The site on this target, a bacterial ubiquitin Mut7-C domain-containing protein, posed a problem of mixed chemistry. Its loops, helices and a short strand set hydrophobic side chains beside charged ones and polar backbone groups. A binder had to cover the oily parts without stripping water from polar atoms and leaving them unpartnered.

Target sequence: MPVRIQLSHILRKYAPGYNHDTGILLEDAAGWSVRQIIERLAIPPGEVVTIIVNSYPAALSSTVQDGDSVTLTKVIGGG

Starting nanobody sequence: QVQLVESGGGLVQAGGSLRLSCAASGYTSSIYVMGWFRQAPGKEREGVAAMGLNIDYKLYADSVKGRFTISRDKGKNTVYLQMDSLKPEDTATYYCAARVKISDYYYEWQWGQGTQVTVSS

Predicted complex (target, then binder):
């Protein structure tokens, strides 16, 4: 099963053709950290404020497994 | 810097096919994502398709899913957009774009000049 990456609206500019219903499906991401995934997607690391893995708060160092759902969010104005 | 040259645009009847190519040159090891955007007159530019070069994924806008296929030639720095079952609504200038790593903390889009695709009824 792939790892599903979902992006908040502001981050979607980094993913042309992004569809929120499907997200970004990564077939070979098992065992990667969220940090490694963000780099491979070419999203600046400072753009990601909140990370959720399977409905639980997570960190850049958290690793993912097949079937995981990862939500990456930026908070506007939260300086 | 990266230079991108698109080719393969043209005039085609509805239901037809075209294959766009994008040749990348220069500092191509810095490219992380290759993608296609399009812009019709009076409309905002929209993302059409993308693929990761350093992690395997492909994205397609809903309007083109099932009809367009993005691919690459691993022996060359060339990305393709196969466009099948073309509709008049697909008429636009198509731009190749590369997401380039500038530093550990900064990426930018670099763009080709665009190629025109016109789909007639």
């Amino acid at each position: 099963m792939p790892v599903r990456i979902q992006l908040s609206h502001i981050l979607r500019k980094y993913a042309p053709g992004y569809n929120h219903d499907t997200g970004i499906l990564l077939e070979d991401a098992a065992g990667w950290s969220v940090r490694q995934i963000i780099e491979r997607l070419a999203i600046p690391p400072g753009e990601v404020v909140t990370i959720i893995v399977n409905s639980y708060p997570a960190a850049l160092s958290s690793t993912v497994q097949d079937g995981d759902s990862v939500t990456l969010t930026k908070v506007i104005g939260g300086g | 810097q990266v230079q991108l040259v698109e080719s393969g645009g043209g005039l085609v009847q509805a239901g037809g096919s075209l294959r766009l190519s994008c040749a990348a040159s220069g500092y191509t090891s810095s490219i992380y994502v290759m993608g296609w955007f399009r812009q019709a007159p009076g409309k905002e530019r929209e993302g059409v398709a993308a693929m990761g070069l350093n992690i395997d994924y492909k994205l397609y806008a809903d309007s083109v899913k099932g009809r367009f296929t993005i691919s690459r030639d691993k022996g060359k720095n060339t990305v393709y957009l196969q466009m099948d079952s073309l509709k008049p609504e697909d008429t636009a200038t198509y731009y190749c774009a590369a997401r380039v790593k500038i530093s550990d903390y900064y990426y930018e889009w670099q763009w080709g000049q665009g190629t025109q695709v016109t789909v007639s009824s």

Nothing here was made or tested at the bench, so all structures and binding effects are predictions. Residues are numbered sequentially along each chain, not by an antibody scheme, and the CDRs are the nanobody's variable loops. Each candidate carried mutations in the binder and was compared with the current lead, initially the starting design.

## Candidate 1: positions 54 and 59

N54P and L59V together sent predicted binding sharply downward. In the binder's CDR2, N54 had only grazed target R40, while L59 had rested against target A15, P16, G17 and I24. The variant could not be placed reliably on the target. Proline constrains the backbone and valine shortens a side chain's reach, but their effects could not be separated here.

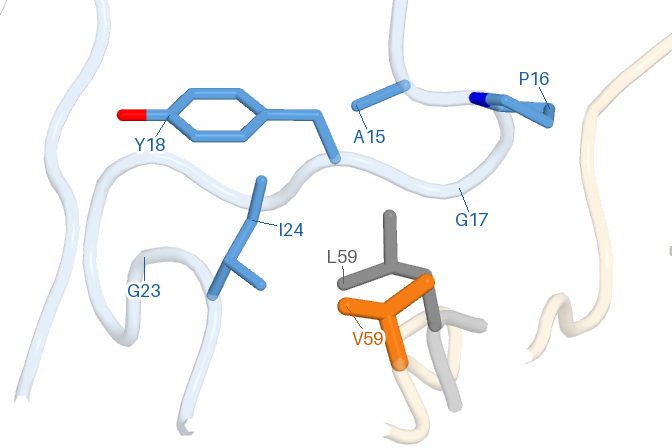
L59V near target A15, P16, G17 and I24, with the old side chain gray, the new one orange and target residues blue. These views use one predicted model apiece and draw its polar contacts as dashes; the text follows the consensus of the predictions, so the two can differ.

## Candidate 2: positions 57 and 59

With Y57V and L59Y introduced, predicted affinity fell steeply. In CDR2, valine at 57 kept target I24 and L41 but lost L26, and tyrosine at 59 lost target G17. Farther away, binder Y32 and R99 lost hydrogen bonds and binder Y107 left target I43, suggesting that the pair had disturbed the whole fit.

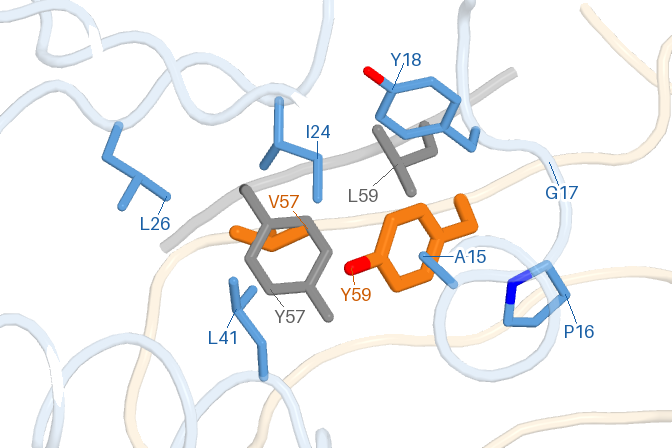
L59Y and Y57V with target A15, P16, G17, I24, L26 and L41.

## Candidate 3: position 59

The model suggested that L59V alone left affinity far lower than before. Valine still touched target G17 and I24 but no longer A15 or P16, and a new backbone hydrogen bond between binder A61 and target G17 did not compensate. Leucine's reach and shape probably mattered for covering this loop. This mutation could have accounted for the loss in candidate 1, although that did not prove N54P harmless.

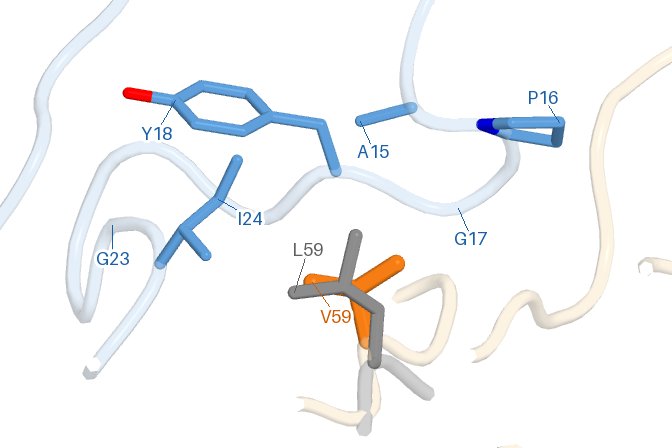
L59V beside target A15, P16, G17 and I24.

## Candidate 4: positions 55 and 99

For I55A with R99F, the predicted direction of binding was steeply downward. Binder I55 in CDR2 had covered target L26 and R40. Binder R99 in CDR3 had lain against target Y14 and A42, hydrogen-bonding to the A42 backbone. No dependable complex emerged. Alanine offers less hydrophobic surface and phenylalanine's ring cannot replace that bond, so either could have contributed.

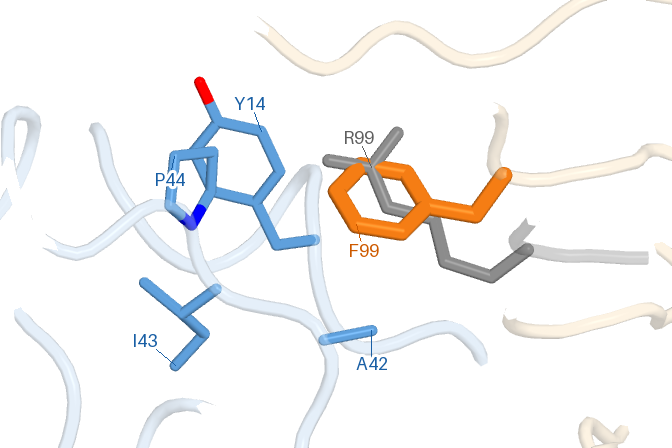
R99F near target Y14, A42, I43 and P44.

## Candidate 5: positions 55 and 107

Once I55N and Y107D were introduced, computed affinity dropped heavily. The binding arrangement became uncertain, so only the old contacts offered clues: binder I55 against target L26 and R40, and binder Y107, in CDR3, across target A42, I43 and P44. Both replacements were smaller and more polar, probably a poor match for largely nonpolar surfaces.

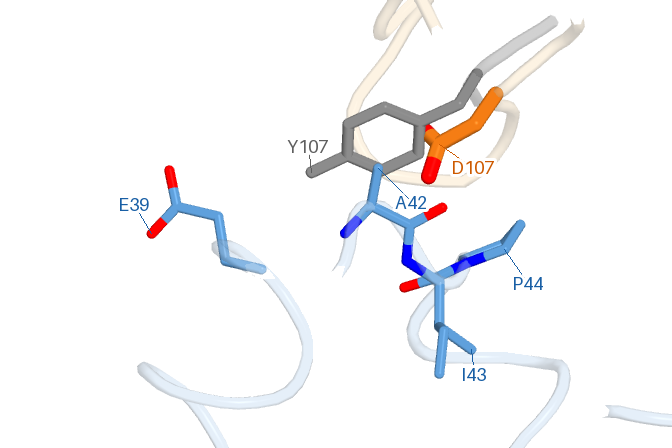
Y107D, laid onto the earlier design's pose, with target E39, A42, I43 and P44.

## Candidate 6: positions 50 and 59

Modelling put affinity much lower with A50P and L59R. Binder A50, in CDR2, and L59 had both touched target P16, and the variant found no convincing placement. Proline may have strained the binder's backbone, while arginine brought a charge where leucine had met uncharged residues.

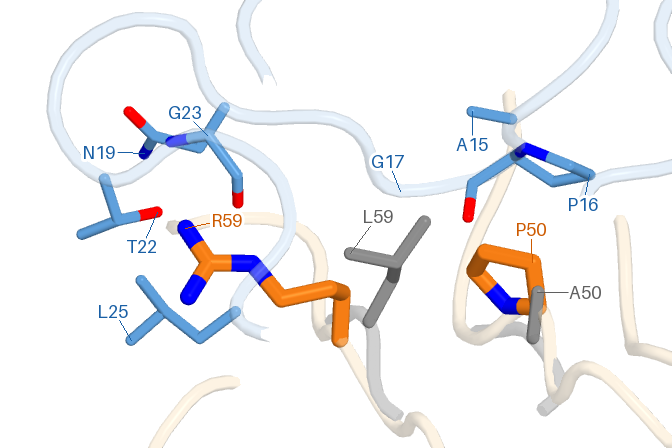
L59R and A50P, laid onto the earlier design's pose, near target A15, P16, G17 and N19.

## Candidate 7: positions 50 and 57

A50V with Y57L pushed predicted binding far down. Binder A50 had sat against target P16, and Y57 had spanned target I24, L26 and L41. No trustworthy structure showed what replaced those contacts. Both new residues were hydrophobic, so shape was the likelier problem: valine may have crowded the target's proline, or leucine may have covered less than the ring.

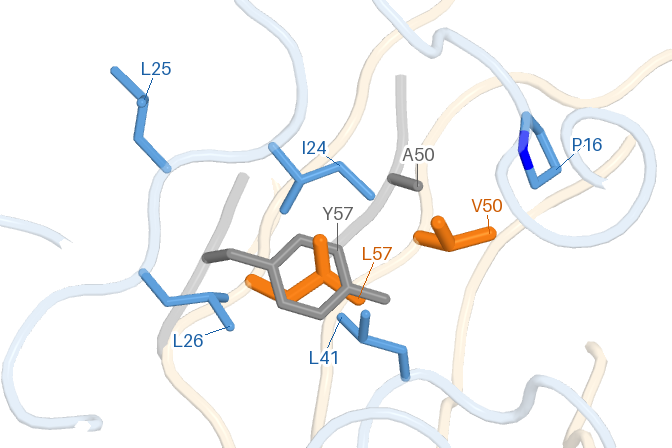
Y57L and A50V with target P16, I24, L26 and L41.

## Candidate 8: positions 57 and 105

With Y57F and Y105S in place, modelled affinity fell. Phenylalanine kept the tyrosine's contacts with target I24, L26 and L41, and binder position 105 in CDR3 only brushed target P44 and P45 before and after. The contacts did not explain the decline.

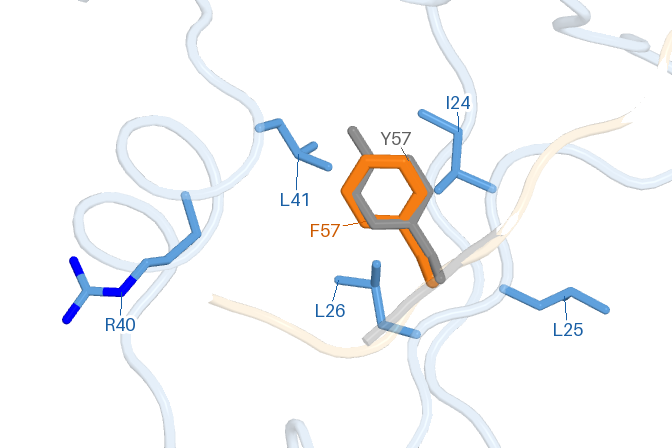
Y57F beside target I24, L26 and L41.

## Candidate 9: positions 32 and 59

The model indicated that Y32F and L59A left affinity far below the current lead's. Binder Y32 in CDR1 had touched target E39 and A42 and hydrogen-bonded to E39. Phenylalanine lacks the hydroxyl for that bond, and alanine at 59 is shorter even than valine. Both were plausible liabilities, but the complex was too uncertain to examine.

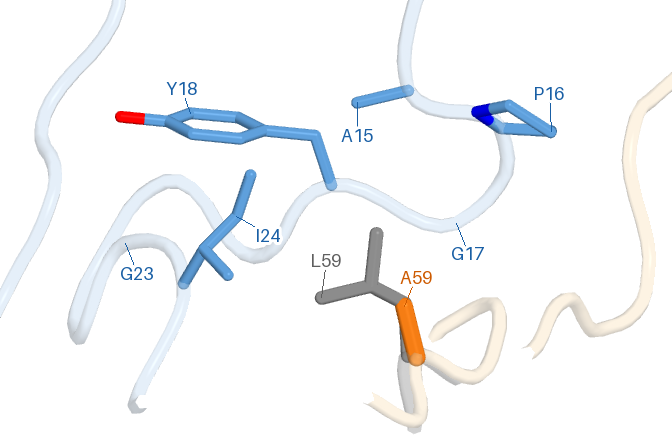
L59A near target A15, P16, G17 and I24.

## Candidate 10: positions 59 and 107

For L59I with Y107L, predicted binding moved strongly downward. Isoleucine retained all of L59's target partners, while leucine at 107 kept target A42 and P44 but lost I43. The missing aromatic face was the more visible change, although isoleucine's different branching could also have worsened the fit.

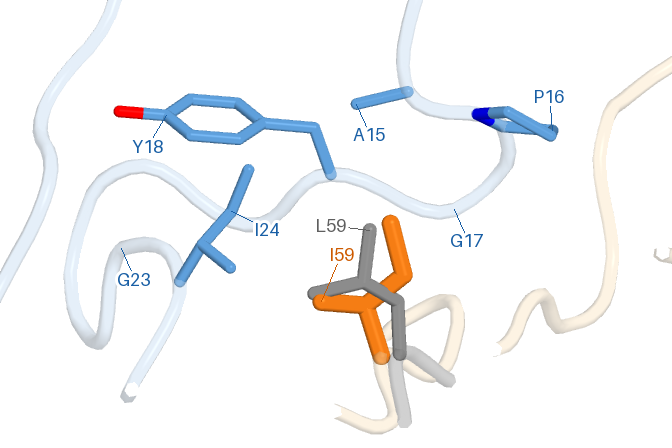
L59I against target A15, P16, G17 and I24.

## Candidate 11: positions 50 and 55

With A50F and I55E introduced, expected affinity fell sharply, and no reliable binding arrangement remained. Phenylalanine may have been too large for alanine's place against target P16. Glutamate might in principle have paired with target R40, but it also put a charge where isoleucine had covered hydrophobic target L26.

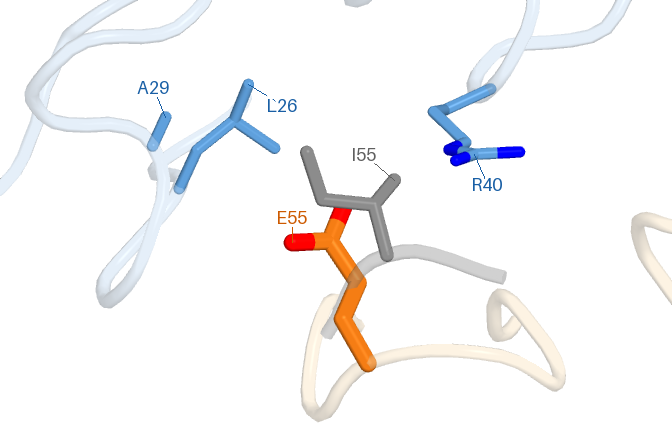
I55E, laid onto the earlier design's pose, with target L26, A29 and R40.

## Candidate 12: positions 33 and 56

The model suggested that V33I and D56Y left affinity higher than before, and this candidate became the current lead. Position 33 in CDR1 stayed in faint contact with target L41 and A42, exchanging R40 for Y14. Position 56 in CDR2 still only skimmed target L25, L26 and E27. Binder I55, however, gained target A29. Removing a negative charge near target E27 or subtly reseating the loops may have helped, but neither mutation was tried alone.

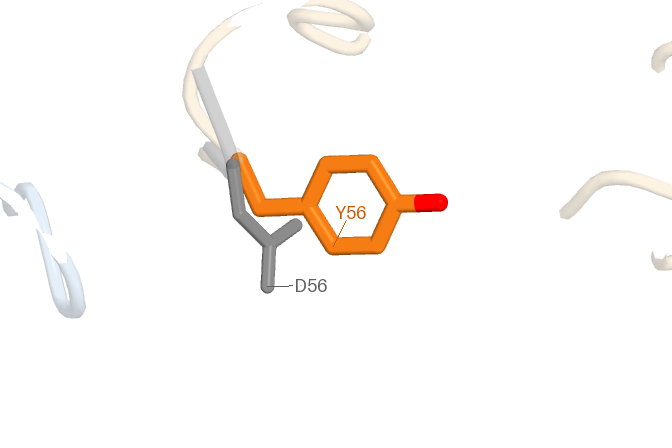
D56Y, with no target residue close enough to be drawn.

## Candidate 13: positions 32 and 107

Y32K with Y107F turned predicted binding downward. In the current lead, binder Y32 also touched target R40, and Y107 hydrogen-bonded to the backbone of target E39. Lysine formed a salt bridge with E39 but lost R40, while phenylalanine kept the nonpolar contacts and touched E39 without the bond. Binder N54 also lost a backbone hydrogen bond to target R40. The new charge pair, and a new contact between binder I33 and target A42, apparently did not repay these losses.

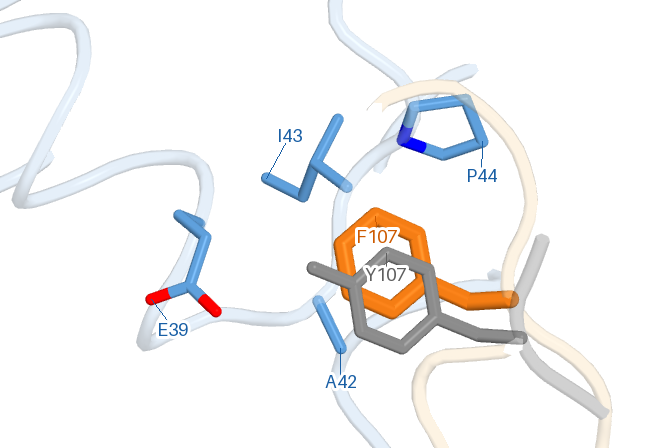
Y107F with target E39, A42, I43 and P44.

## Candidate 14: position 50

With A50S introduced, predicted affinity rose, and the mutation was carried into the current lead. Serine kept alanine's contact with target P16 and added a hydrogen bond to its backbone, although binder L59 lost touch with P16. A small hydroxyl probably satisfied the target's carbonyl without crowding it, consistent with the losses in the candidates carrying proline, valine or phenylalanine here.

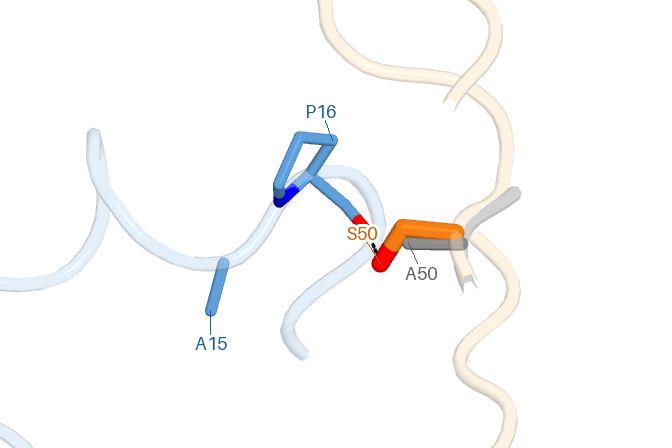
A50S beside target A15 and P16.

## Candidate 15: positions 54 and 107

Modelling placed affinity higher with N54K and Y107W, and both joined the current lead. Lysine preserved the backbone hydrogen bond to target R40 and added contact with that residue, presumably through its long carbon chain, since both tips are positive. Tryptophan gave up tyrosine's bond to the target E39 backbone but lay across E39, A42, I43 and P44. Broader surface contact plausibly explained the gain, which belonged to the pair.

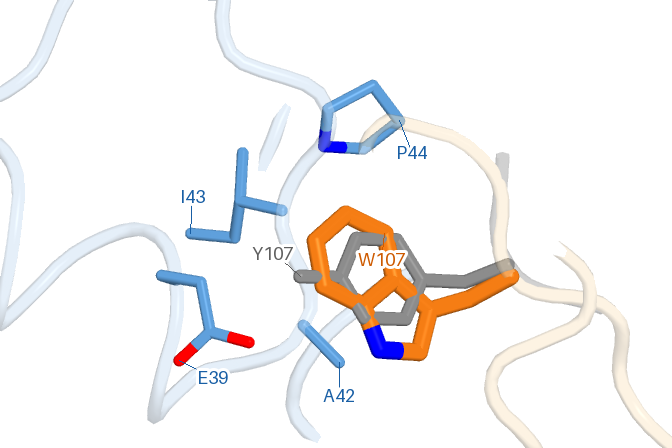
Y107W against target E39, A42, I43 and P44.

## Candidate 16: position 99

For R99D, the computed direction of binding was downward, and the current lead stood. Arginine had contacted target Y14 and A42 and hydrogen-bonded to the A42 backbone, whereas aspartate merely grazed A42. The position seemed to need both length and a hydrogen-bond donor, a combination that the earlier phenylalanine also lacked.

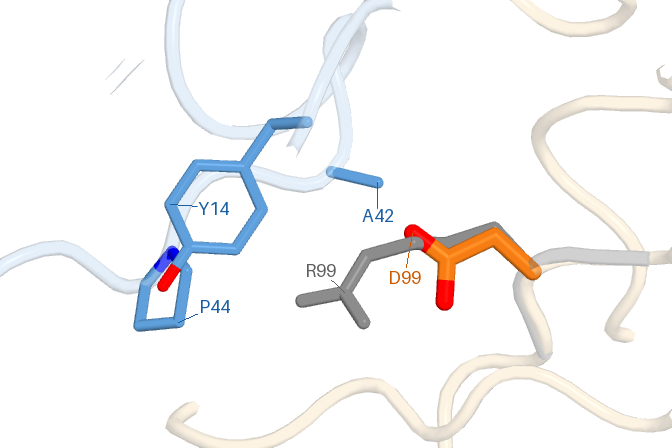
R99D near target Y14, A42 and P44.

## Candidate 17: positions 32 and 109

With Y32I and W109M introduced, predicted affinity fell a long way. Isoleucine kept target R40 and A42 but lost E39 and its hydrogen bond. In CDR3, W109 had covered target Y14 and P16, where methionine made no lasting contact. Binder I33 gained target L41 and A42, but binder Y60 lost a backbone bond to target G17, and binder Y105 left target P45. The damage appeared to span the interface.

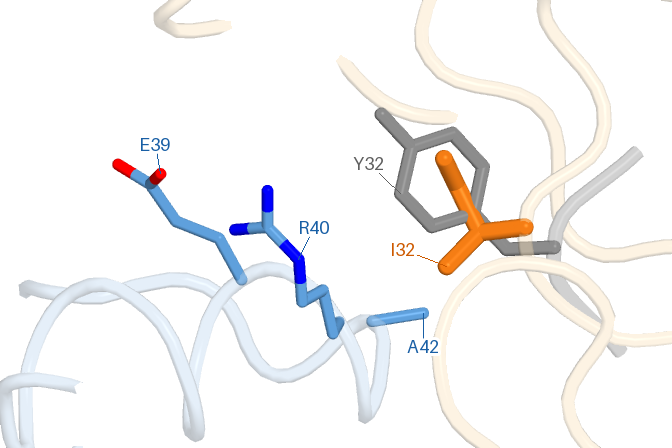
Y32I with target E39, R40 and A42.

## Candidate 18: positions 32 and 107

The model suggested that Y32L and W107V left affinity lower than the current lead's. Each new side chain touched only target A42, giving up E39 and R40 at position 32, and E39, I43 and P44 at position 107. Binder I33 again gained target L41 and A42, while binder Y105 lost target P45. The smaller side chains probably could not span what the rings had covered.

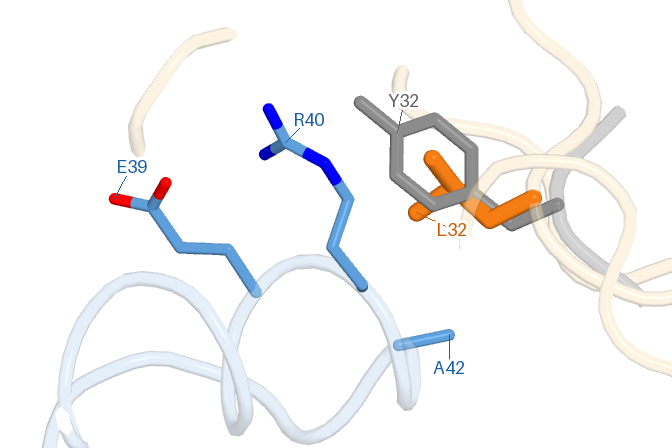
Y32L near target E39, R40 and A42.

## The resulting design

Candidate 15 was the best overall, carrying V33I, A50S, N54K, D56Y and Y107W. Its predicted binding was far better than the starting design's, and its interface was modelled with confidence.

Final sequence: QVQLVESGGGLVQAGGSLRLSCAASGYTSSIYIMGWFRQAPGKEREGVASMGLKIYYKLYADSVKGRFTISRDKGKNTVYLQMDSLKPEDTATYYCAARVKISDYYWEWQWGQGTQVTVSS

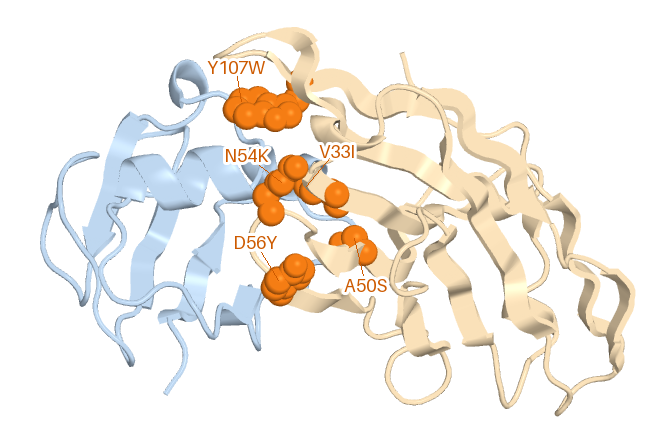
The whole final complex, with the target pale blue, the binder pale orange and side chains that differ from the start as orange spheres.

## What the target wanted

Around the target's P16 loop, the predictions favored leucine at binder position 59 and a small hydrogen-bond donor, serine, at 50. Binder F37 and W109 covered P16, while the Y60 backbone and D62 hydrogen-bonded to target G17 and N19. Over the hydrophobic patch of target I24, L26 and L41, they favored keeping binder I55 and Y57.

Along target E39 to P44, they favored tyrosine at binder position 32 to bond with E39, arginine at 99 to reach the A42 backbone, and a broad aromatic at 107. Binder K101 supplied a salt bridge to E39 throughout the lead's start and end points. Tryptophan at 107 was favored together with K54, and I33 together with Y56.

The clearest things to avoid, each tested alone, were shortening binder L59 to valine and replacing R99 with aspartate. Paired mutations argued more tentatively against bulk or proline at 50, small or polar residues at 55, charge at 59, any of the replacements tried for Y32 or Y57, and loss of the rings at 107 and 109.